# Walking the interface of a minibinder on a DUF6455 domain-containing protein

## The surface under the binder

The target is a DUF6455 domain-containing protein from Shimia gijangensis. The binder covers a patch built from two helical stretches and the turn that leads into one of them. The patch is mixed: greasy side chains sit beside several positively charged ones, and the turn leaves backbone groups open to hydrogen bonding. A binder therefore has to offer both nonpolar surface and well-placed polar or acidic groups.

Target sequence: MKDVKKPKGYIGLMERMAEHMGIDLTQCQDELGISPFTIERMMEKCSACGESADCVSILSQPQTADSEQPPSYCCNRKVLMHLARSTAKSD

The starting binder is a 92-residue minibinder that lays its first and fourth helices across this patch.

Starting design: SRRRIIKELQYINHLILRQAWKLKKAHGKDPKKARKYRREVDRLLRKLIRVAKKLGDKRVLRRLEEFSNNHLRLIFENEPEEVDLKFHDIVN

Predicted complex (target, then binder):
Amino acid sequence: MKDVKKPKGYIGLMERMAEHMGIDLTQCQDELGISPFTIERMMEKCSACGESADCVSILSQPQTADSEQPPSYCCNRKVLMHLARSTAKSD
Amino acid sequence: SRRRIIKELQYINHLILRQAWKLKKAHGKDPKKARKYRREVDRLLRKLIRVAKKLGDKRVLRRLEEFSNNHLRLIFENEPEEVDLKFHDIVN
């Protein structure tokens, strides 16, 4: 816990995109055991992303069935899609 | 219990990822540190297998042994978060 660093009082774009996709990041860590290091890496990739304006625009839209996929340019696309499947369970 | 052992495996994997990241950053730049971090990764991988044997699940053990044998390659060929996901596909 002490080693996890979060921005003060706000949710970053990576966390917002995960939430938009229906991913519970707390559940990923607590139940699936996803390493806090993985979360840190994903946040760092997102902070260096040059597509933040488009990402914000997508996040301003209501969640739909298409919300299960991040934008094609997302540095975290592969990992986010994997987590979405893991937390959604099979249909 | 199985759940307690899985949590221990997850914690060891977390420690491995941190050391493997340090190894990846030191590789080709600081041979002394790279050797140090490599030894730590190897030690933790041996611990991972030792703990995995406690599960009594031969299928999971076999897959974790394969993961351990390929770990260095996986870390250098992939992002660390991708290696983390491969670990969780084995134990979950």
């Amino acid at each position: 816990m002490k080693d996890v660093k979060k921005p003060k009082g706000y949710i970053g774009l990576m966390e917002r995109m995960a939430e938009h996709m229906g991913i519970d990041l707390t559940q990923c860590q607590d139940e699936l055991g996803i390493s806090p290091f993985t979360i840190e890496r994903m946040m760092e990739k997102c902070s260096a992303c040059g597509e933040s304006a488009d990402c914000v625009s997508i996040l301003s839209q209501p969640q739909t069935a298409d919300s299960e996929q991040p934008p094609s340019y997302c540095c975290n696309r592969k990992v986010l899609m994997h987590l979405a499947r893991s937390t959604a369970k099979s249909d | 219990s199985r759940r307690r052992i899985i949590k221990e495996l997850q914690y060891i994997n977390h420690l491995i990822l941190r050391q493997a990241w340090k190894l990846k950053k030191a590789h080709g730049k600081d041979p002394k540190k790279a050797r140090k971090y490599r030894r730590e990764v190897d030690r933790l991988l041996r611990k991972l297998i030792r703990v995995a044997k406690k599960l009594g699940d031969k299928r999971v053990l076999r897959r974790l042994e394969e993961f351990s044998n390929n770990h260095l390659r996986l870390i250098f060929e992939n992002e660390p978060e991708e290696v983390d996901l491969k670990f969780h596909d084995i134990v979950n």

On the target, the turn comprises Leu32, Gly33, Ile34 and Ser35. Next to it lie Pro36, Phe37, Thr38, Arg41 and Lys45, and across from these are Lys78, Val79, His82 and Leu83. In the starting binder, helix 1 contributes Gln10, His14 and Trp21, while helix 4 and its flanking loops contribute Glu79 through Asn92. Structures and binding effects alike were computed from a modelled interface; nothing here was measured in an experiment.

Each trial below changed the incumbent, the best design so far, and replaced it only if the prediction improved.

## Two edges: the turn and the Val79 side

Trial 1 combined Q10M/L85I. The flag was a possible loss of affinity, a plain one by prediction, so the starting design stayed the incumbent. Gln10, on helix 1, had hydrogen-bonded to the backbone of the target's Leu32 and rested against Gly33. Met10 touched both residues but could not make that hydrogen bond. On helix 4, Ile85 kept Leu85's contacts with the target's Val79 and His82. The lost hydrogen bond may have contributed, but the two substitutions were not separated.

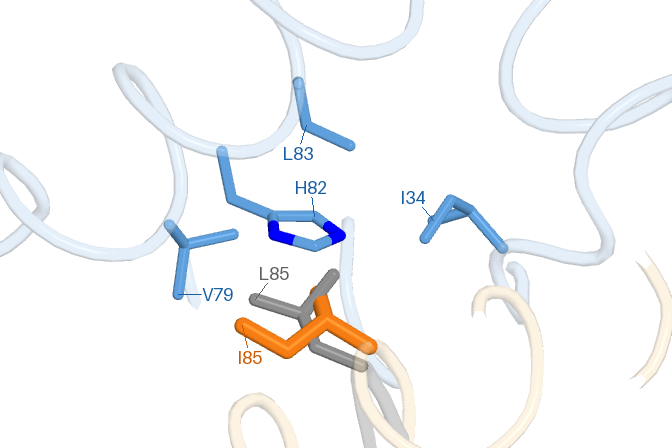
Close-up of L85I near the target's Ile34, Val79, His82 and Leu83, with the old side chain in gray, the new one in orange and the target's residues in blue. These views use one predicted model apiece and draw its polar contacts as dashes; the text goes by what most predictions agree on, which may be fewer bonds.

## The loop into helix 4

Trial 2 combined E79D/P80M. The variant's predicted grip on the target was tighter than before, and it became the incumbent. Position 79 lies in the loop just before helix 4, and position 80 opens that helix. Glu79 had only rested against the target's Lys45, whereas Asp79 formed a salt bridge with it. Met80 kept Pro80's contact with Phe37 but gave up the one with Arg41, and the binder's Glu81 now also touched Lys45. Pairing an acid with a lysine is favorable chemistry and may have helped, though the share owed to each substitution is unknown.

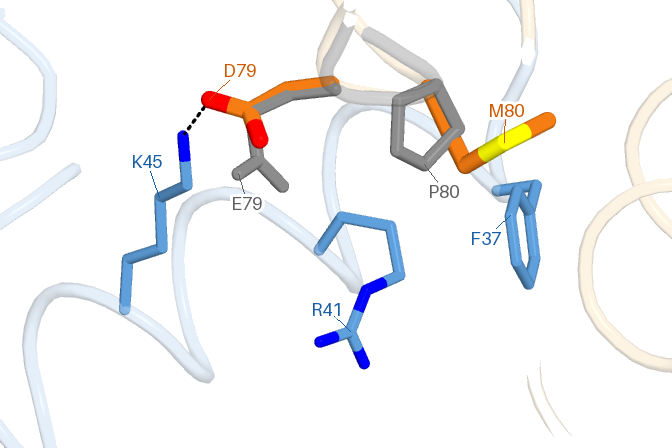
Close-up of P80M and E79D near the target's Phe37, Arg41 and Lys45.

## The aromatic position on helix 1

Trial 3 was W21Q. On a quick pass it seemed to hurt predicted binding, and badly; the incumbent stayed. Trp21 had lain against the target's Phe37 and Arg41. Gln21 still touched Phe37 but lost Arg41. Two neighboring contacts disappeared as well: the binder's Arg18 with Phe37, and its Glu81 with Lys45. The likely reason is that glutamine is smaller and polar, and so a poor substitute for a broad aromatic ring beside Phe37.

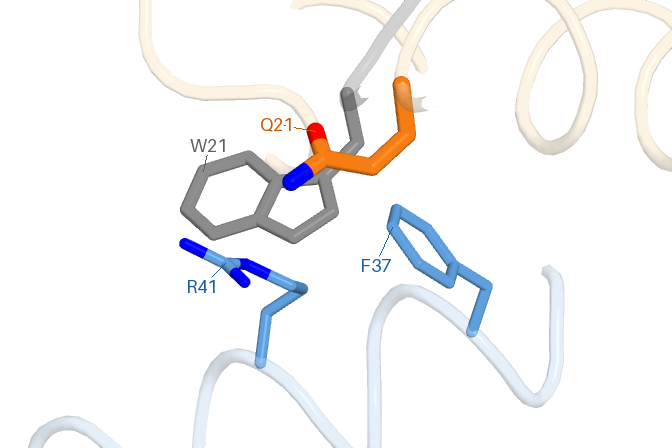
Close-up of W21Q near the target's Phe37 and Arg41.

Trial 4 was W21F, at the same position. The flag was a possible no-op for affinity, with the prediction about level, so the incumbent was kept. Phe21 touched the same two target residues as Trp21, Phe37 and Arg41. Phenylalanine is smaller than tryptophan but still aromatic and nonpolar, which probably explains why so little changed.

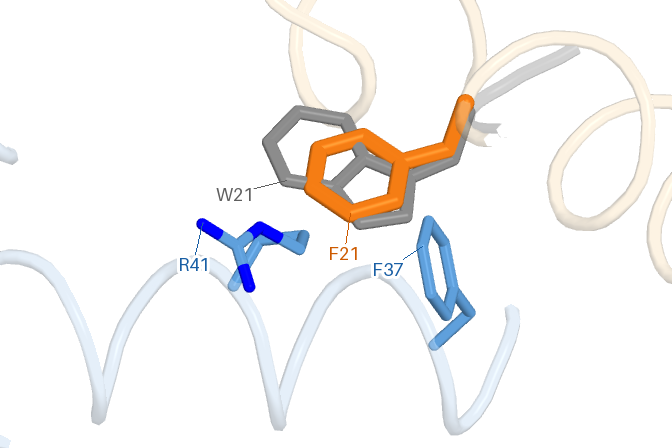
Close-up of W21F near the target's Phe37 and Arg41.

## The loop again, between two lysines

Trial 5 was D79R. The variant's predicted grip on the target was far looser than before, and the incumbent stayed. Asp79 had held a salt bridge with the target's Lys45. Arg79 could not, and its positive charge sat close to another, on Lys78. Some contacts were gained: the backbone of the binder's Asn78 hydrogen-bonded to Lys45, and Met80 and Glu81 both touched Arg41. Others went at the far end of the interface, where Lys7 lost its hydrogen bond to the backbone of Asp30 and Gln10 lost both its hydrogen bond to the backbone of Leu32 and its contact with Gly33. Replacing attraction with repulsion is the probable cause.

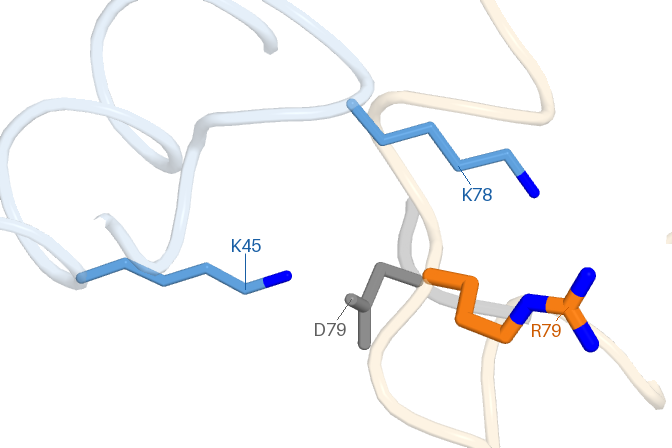
Close-up of D79R near the target's Lys45 and Lys78.

## The middle of helix 4

Trial 6 combined E81A/D84T. On a quick pass the pair seemed to hurt predicted binding severely, and the incumbent was retained. Glu81 had formed a salt bridge with the target's Lys45 and touched Thr38 and Val79. One turn further along the helix, Asp84 had hydrogen-bonded to Thr38 and to the backbone of Ser35. The model gave no trustworthy placement for the variant, so its new contacts cannot be read. Both substitutions removed a negative charge from a surface rich in lysine and arginine, a plausible reason for the drop, but the pair cannot be divided.

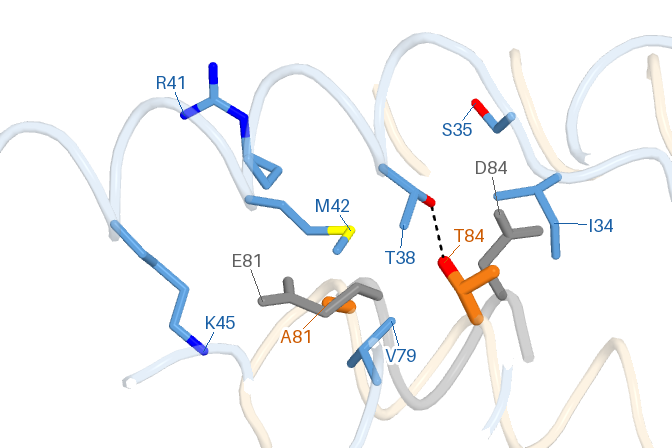
Close-up of E81A and D84T near the target's Ile34, Ser35, Thr38, Arg41, Met42, Lys45 and Val79.

Trial 7 combined E81N/L85Q. The flag was a possible loss of affinity, a large one by prediction, and the incumbent stayed. Asn81 is polar but uncharged, so it could not replace Glu81's salt bridge with Lys45. Gln85 put a polar group where Leu85 had met the target's Val79 and His82. Either change could have done harm. Again the predicted placement was too uncertain to show what the new side chains touched.

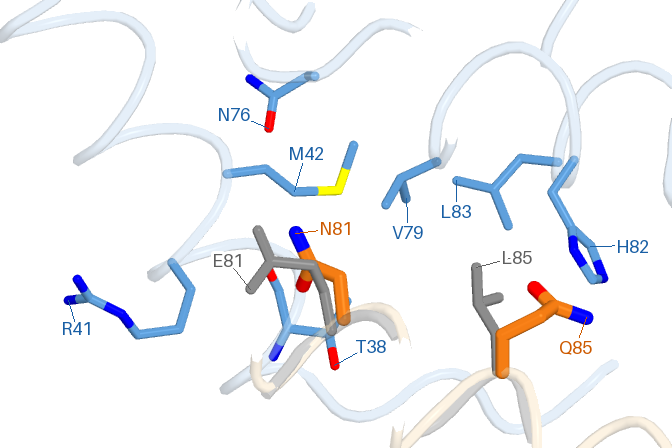
Close-up of E81N and L85Q, with the variant laid onto the earlier design's pose, near the target's Thr38, Arg41, Met42, Asn76, Val79, His82 and Leu83.

Trial 8 combined E81H/N92I. The variant's predicted grip was much looser than before, and the incumbent held its place. His81 lacked the negative charge that Glu81 had offered Lys45. Asn92, in the loop after helix 4, had hydrogen-bonded to the backbone of the target's Leu32, which isoleucine's hydrocarbon side chain cannot do. Those losses may explain the result together, but with no reliable pose, neither can be singled out.

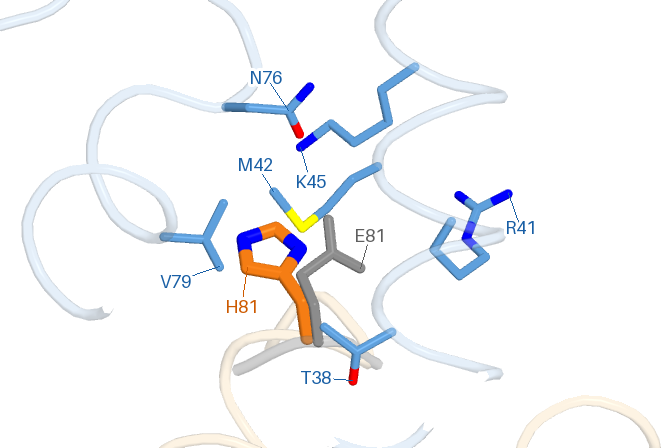
Close-up of E81H near the target's Thr38, Arg41, Met42, Lys45, Asn76 and Val79.

## The turn around Leu32

Trial 9 was H88S, near the end of helix 4. On a quick pass it seemed to help predicted binding, and it became the incumbent. His88 had hydrogen-bonded to the backbone of the target's Leu32 and touched Ile34. Ser88 kept the hydrogen bond and dropped the Ile34 contact. Nearby, the binder's Asn92 now touched Leu32, while Gln10 lost its hydrogen bond to that residue's backbone. Serine's small size may have suited this spot, but the contacts, some gained and some lost, do not fully explain the improvement.

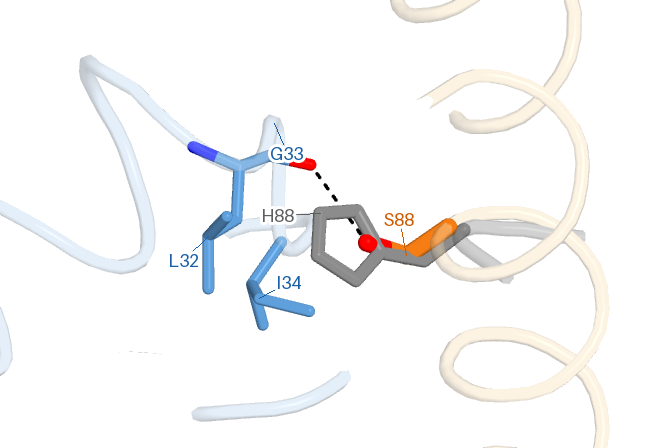
Close-up of H88S near the target's Leu32, Gly33 and Ile34.

Trial 10 was Q10Y, on helix 1 facing the same turn. The flag was a possible gain in affinity, plain by prediction, and the variant became the incumbent. In the previous incumbent, Gln10 had touched only Gly33. Tyr10 kept that contact, added Leu32, and hydrogen-bonded to the backbone of Glu31. Tyrosine joins an aromatic ring to a polar hydroxyl, so it could plausibly serve both the greasy and the polar character of the turn.

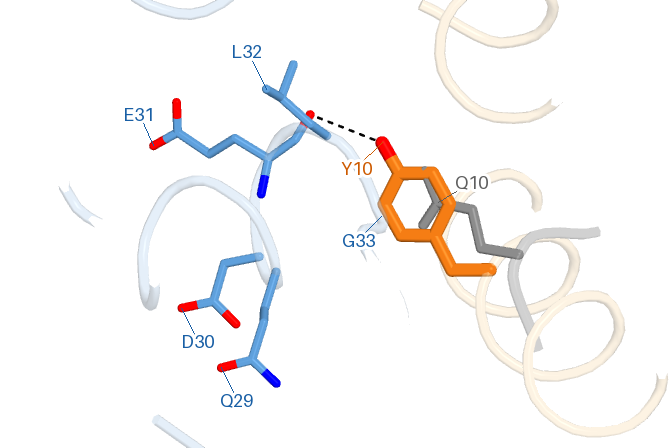
Close-up of Q10Y near the target's Gln29, Asp30, Glu31, Leu32 and Gly33.

Trial 11 combined D79E/S88H. The variant's predicted grip on the target was looser than before, and the incumbent stayed. Glu79 preserved the salt bridge with Lys45. His88 touched Leu32 and Ile34 but, unlike Ser88, made no hydrogen bond to the backbone of Leu32. That loss is a reasonable suspect, although the trial did not separate the two substitutions.

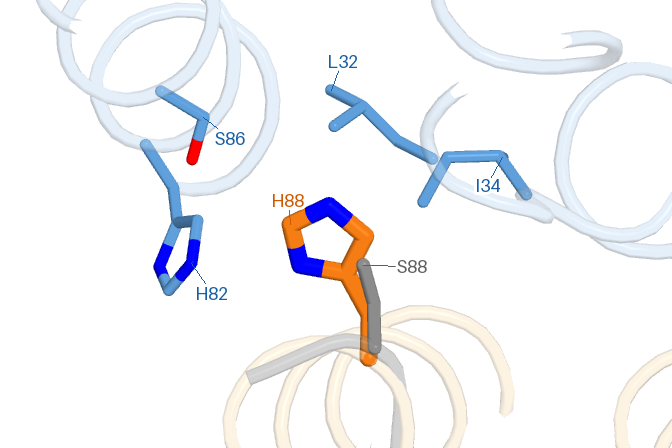
Close-up of S88H near the target's Leu32, Ile34, His82 and Ser86.

## Fine adjustments across both helices

Trial 12 was E81D. On a quick pass it seemed to hurt predicted binding, and the incumbent was kept. Asp81 retained the salt bridge with the target's Lys45 and the contact with Val79 but lost Thr38. The charge was unchanged, so the likely difference is length: aspartate is one carbon shorter than glutamate and reaches less far.

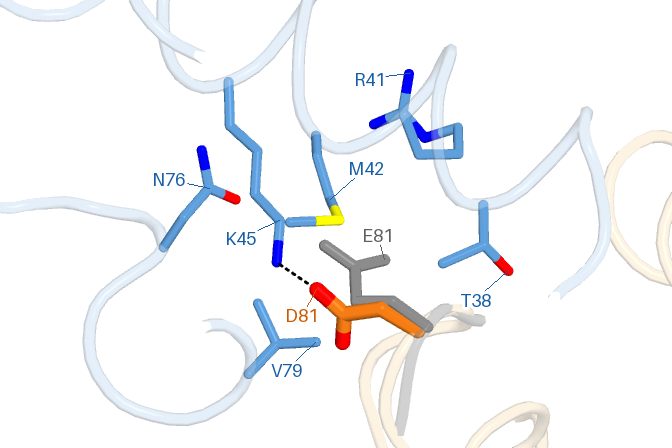
Close-up of E81D near the target's Thr38, Arg41, Met42, Lys45, Asn76 and Val79.

Trial 13 combined W21F/N92F. The flag was a possible loss of affinity, plain by prediction, and the incumbent stayed. Phe21 repeated Trp21's contacts with Phe37 and Arg41, and the binder's Leu17 gained one with Phe37. Phe92 touched Leu32 and Gly33 but lost Asn92's hydrogen bond to the backbone of Leu32. Lys7 and Tyr10 lost their hydrogen bonds to the backbones of Asp30 and Glu31, and Tyr10 also left Leu32. Since W21F alone had been about neutral in an earlier incumbent, suspicion falls on the bulky, nonpolar Phe92, without proof.

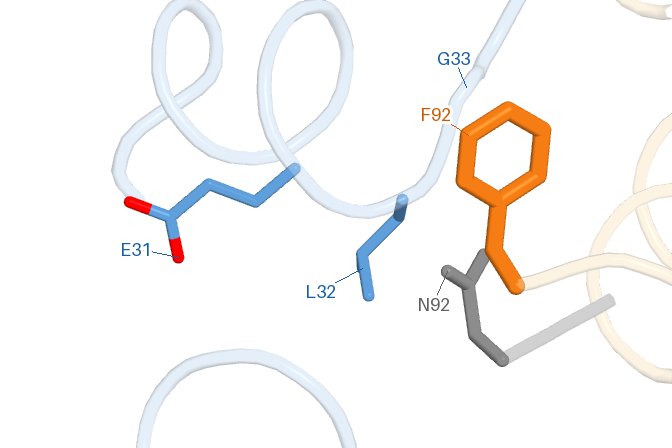
Close-up of N92F near the target's Glu31, Leu32 and Gly33.

Trial 14 combined W21F/D79E. The variant's predicted grip was no tighter or looser than before, and the incumbent was kept. Phe21 again met Phe37 and Arg41, and Glu79 again formed the salt bridge with Lys45. Elsewhere, the binder's Arg18 gained a salt bridge with the target's Glu40, while His14 lost its hydrogen bond to Ser35. Both substitutions conserved the character of the side chain, which fits the level result.

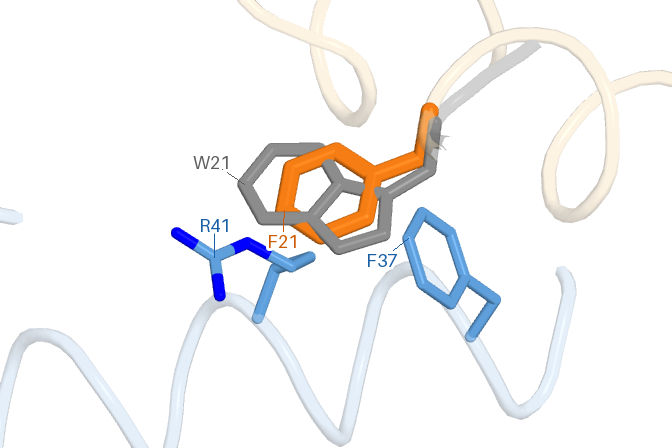
Close-up of W21F near the target's Phe37 and Arg41.

Trial 15 was S88N. On a quick pass it seemed to hurt predicted binding, and the incumbent stayed. Asn88 touched Ile34 but did not keep Ser88's hydrogen bond to the backbone of Leu32, and the binder's Leu85 lost its contact with Leu83. Asparagine is polar too, so polarity alone was not enough; its larger size may have mattered.

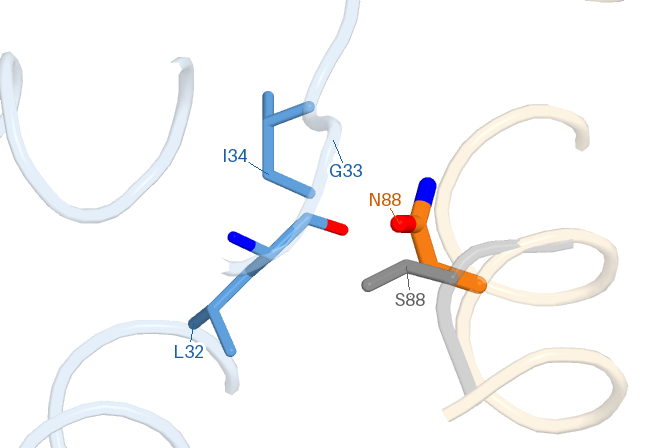
Close-up of S88N near the target's Leu32, Gly33 and Ile34.

Trial 16 combined Y10Q/D79E. The flag was a possible loss of affinity, plain by prediction, and the incumbent stayed. Gln10 touched Gly33 only, without Tyr10's contact with Leu32 or its hydrogen bond to the backbone of Glu31. Glu79 kept the salt bridge with Lys45. The smaller set of contacts at position 10 is the likelier reason, though the substitutions came together.

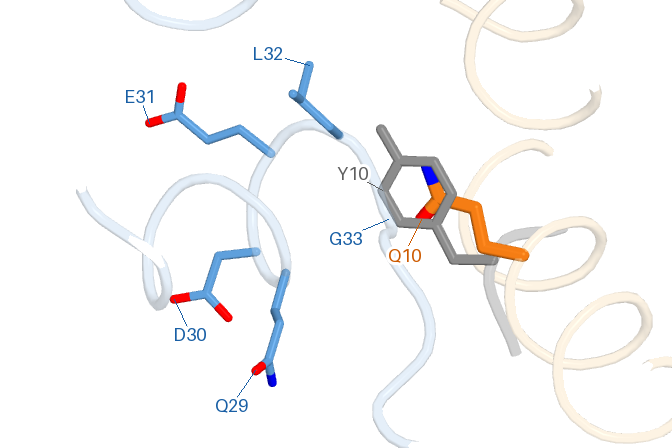
Close-up of Y10Q near the target's Gln29, Asp30, Glu31, Leu32 and Gly33.

The overall best was therefore the variant from trial 10, which carried Q10Y/E79D/P80M/H88S relative to the start. Its binding was predicted to be far better than the starting design's.

Final design: SRRRIIKELYYINHLILRQAWKLKKAHGKDPKKARKYRREVDRLLRKLIRVAKKLGDKRVLRRLEEFSNNHLRLIFENDMEEVDLKFSDIVN

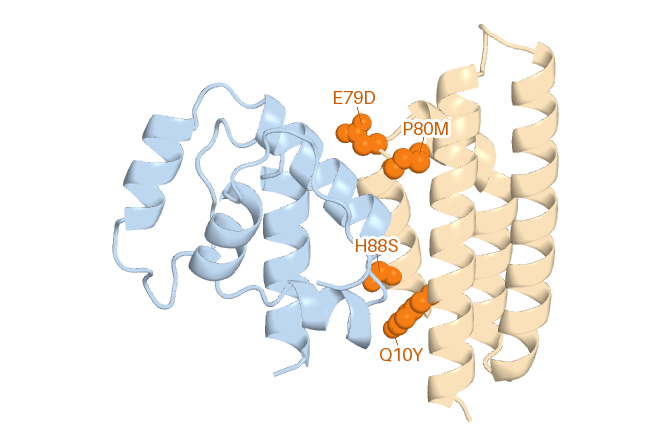
The whole final complex, with the target in pale blue, the binder in pale orange and the side chains that differ from the start shown as orange spheres.

## What this target wants from a binder

The predictions favor acids facing the lysines. Glu81 looked the most demanding: even aspartate, tested alone, was predicted to be worse, and the pairs that removed its charge fared far worse. At position 79 either acid could pair with Lys45, while arginine was strongly disfavored. Asp84 probably belongs to this group, but it was changed only alongside Glu81.

Against Phe37 and Arg41, the predictions favor an aromatic side chain at position 21. Tryptophan and phenylalanine were about equal, and glutamine was far worse. Met80 also touches Phe37, but its benefit was never separated from that of E79D.

At the turn, they favor tyrosine at position 10 and a small serine at position 88, with histidine and asparagine both less favorable there. Asn92 is best left able to hydrogen-bond to the backbone of Leu32, since both nonpolar replacements came in losing pairs. Leu85 suits the greasy edge near Val79, though it too was tested only in pairs.

What to avoid, then, is positive charge near Lys45 and Lys78, loss of the acid at position 81, and a small polar side chain in place of the aromatic at position 21. At the turn, a new contact is a doubtful trade for a lost hydrogen bond.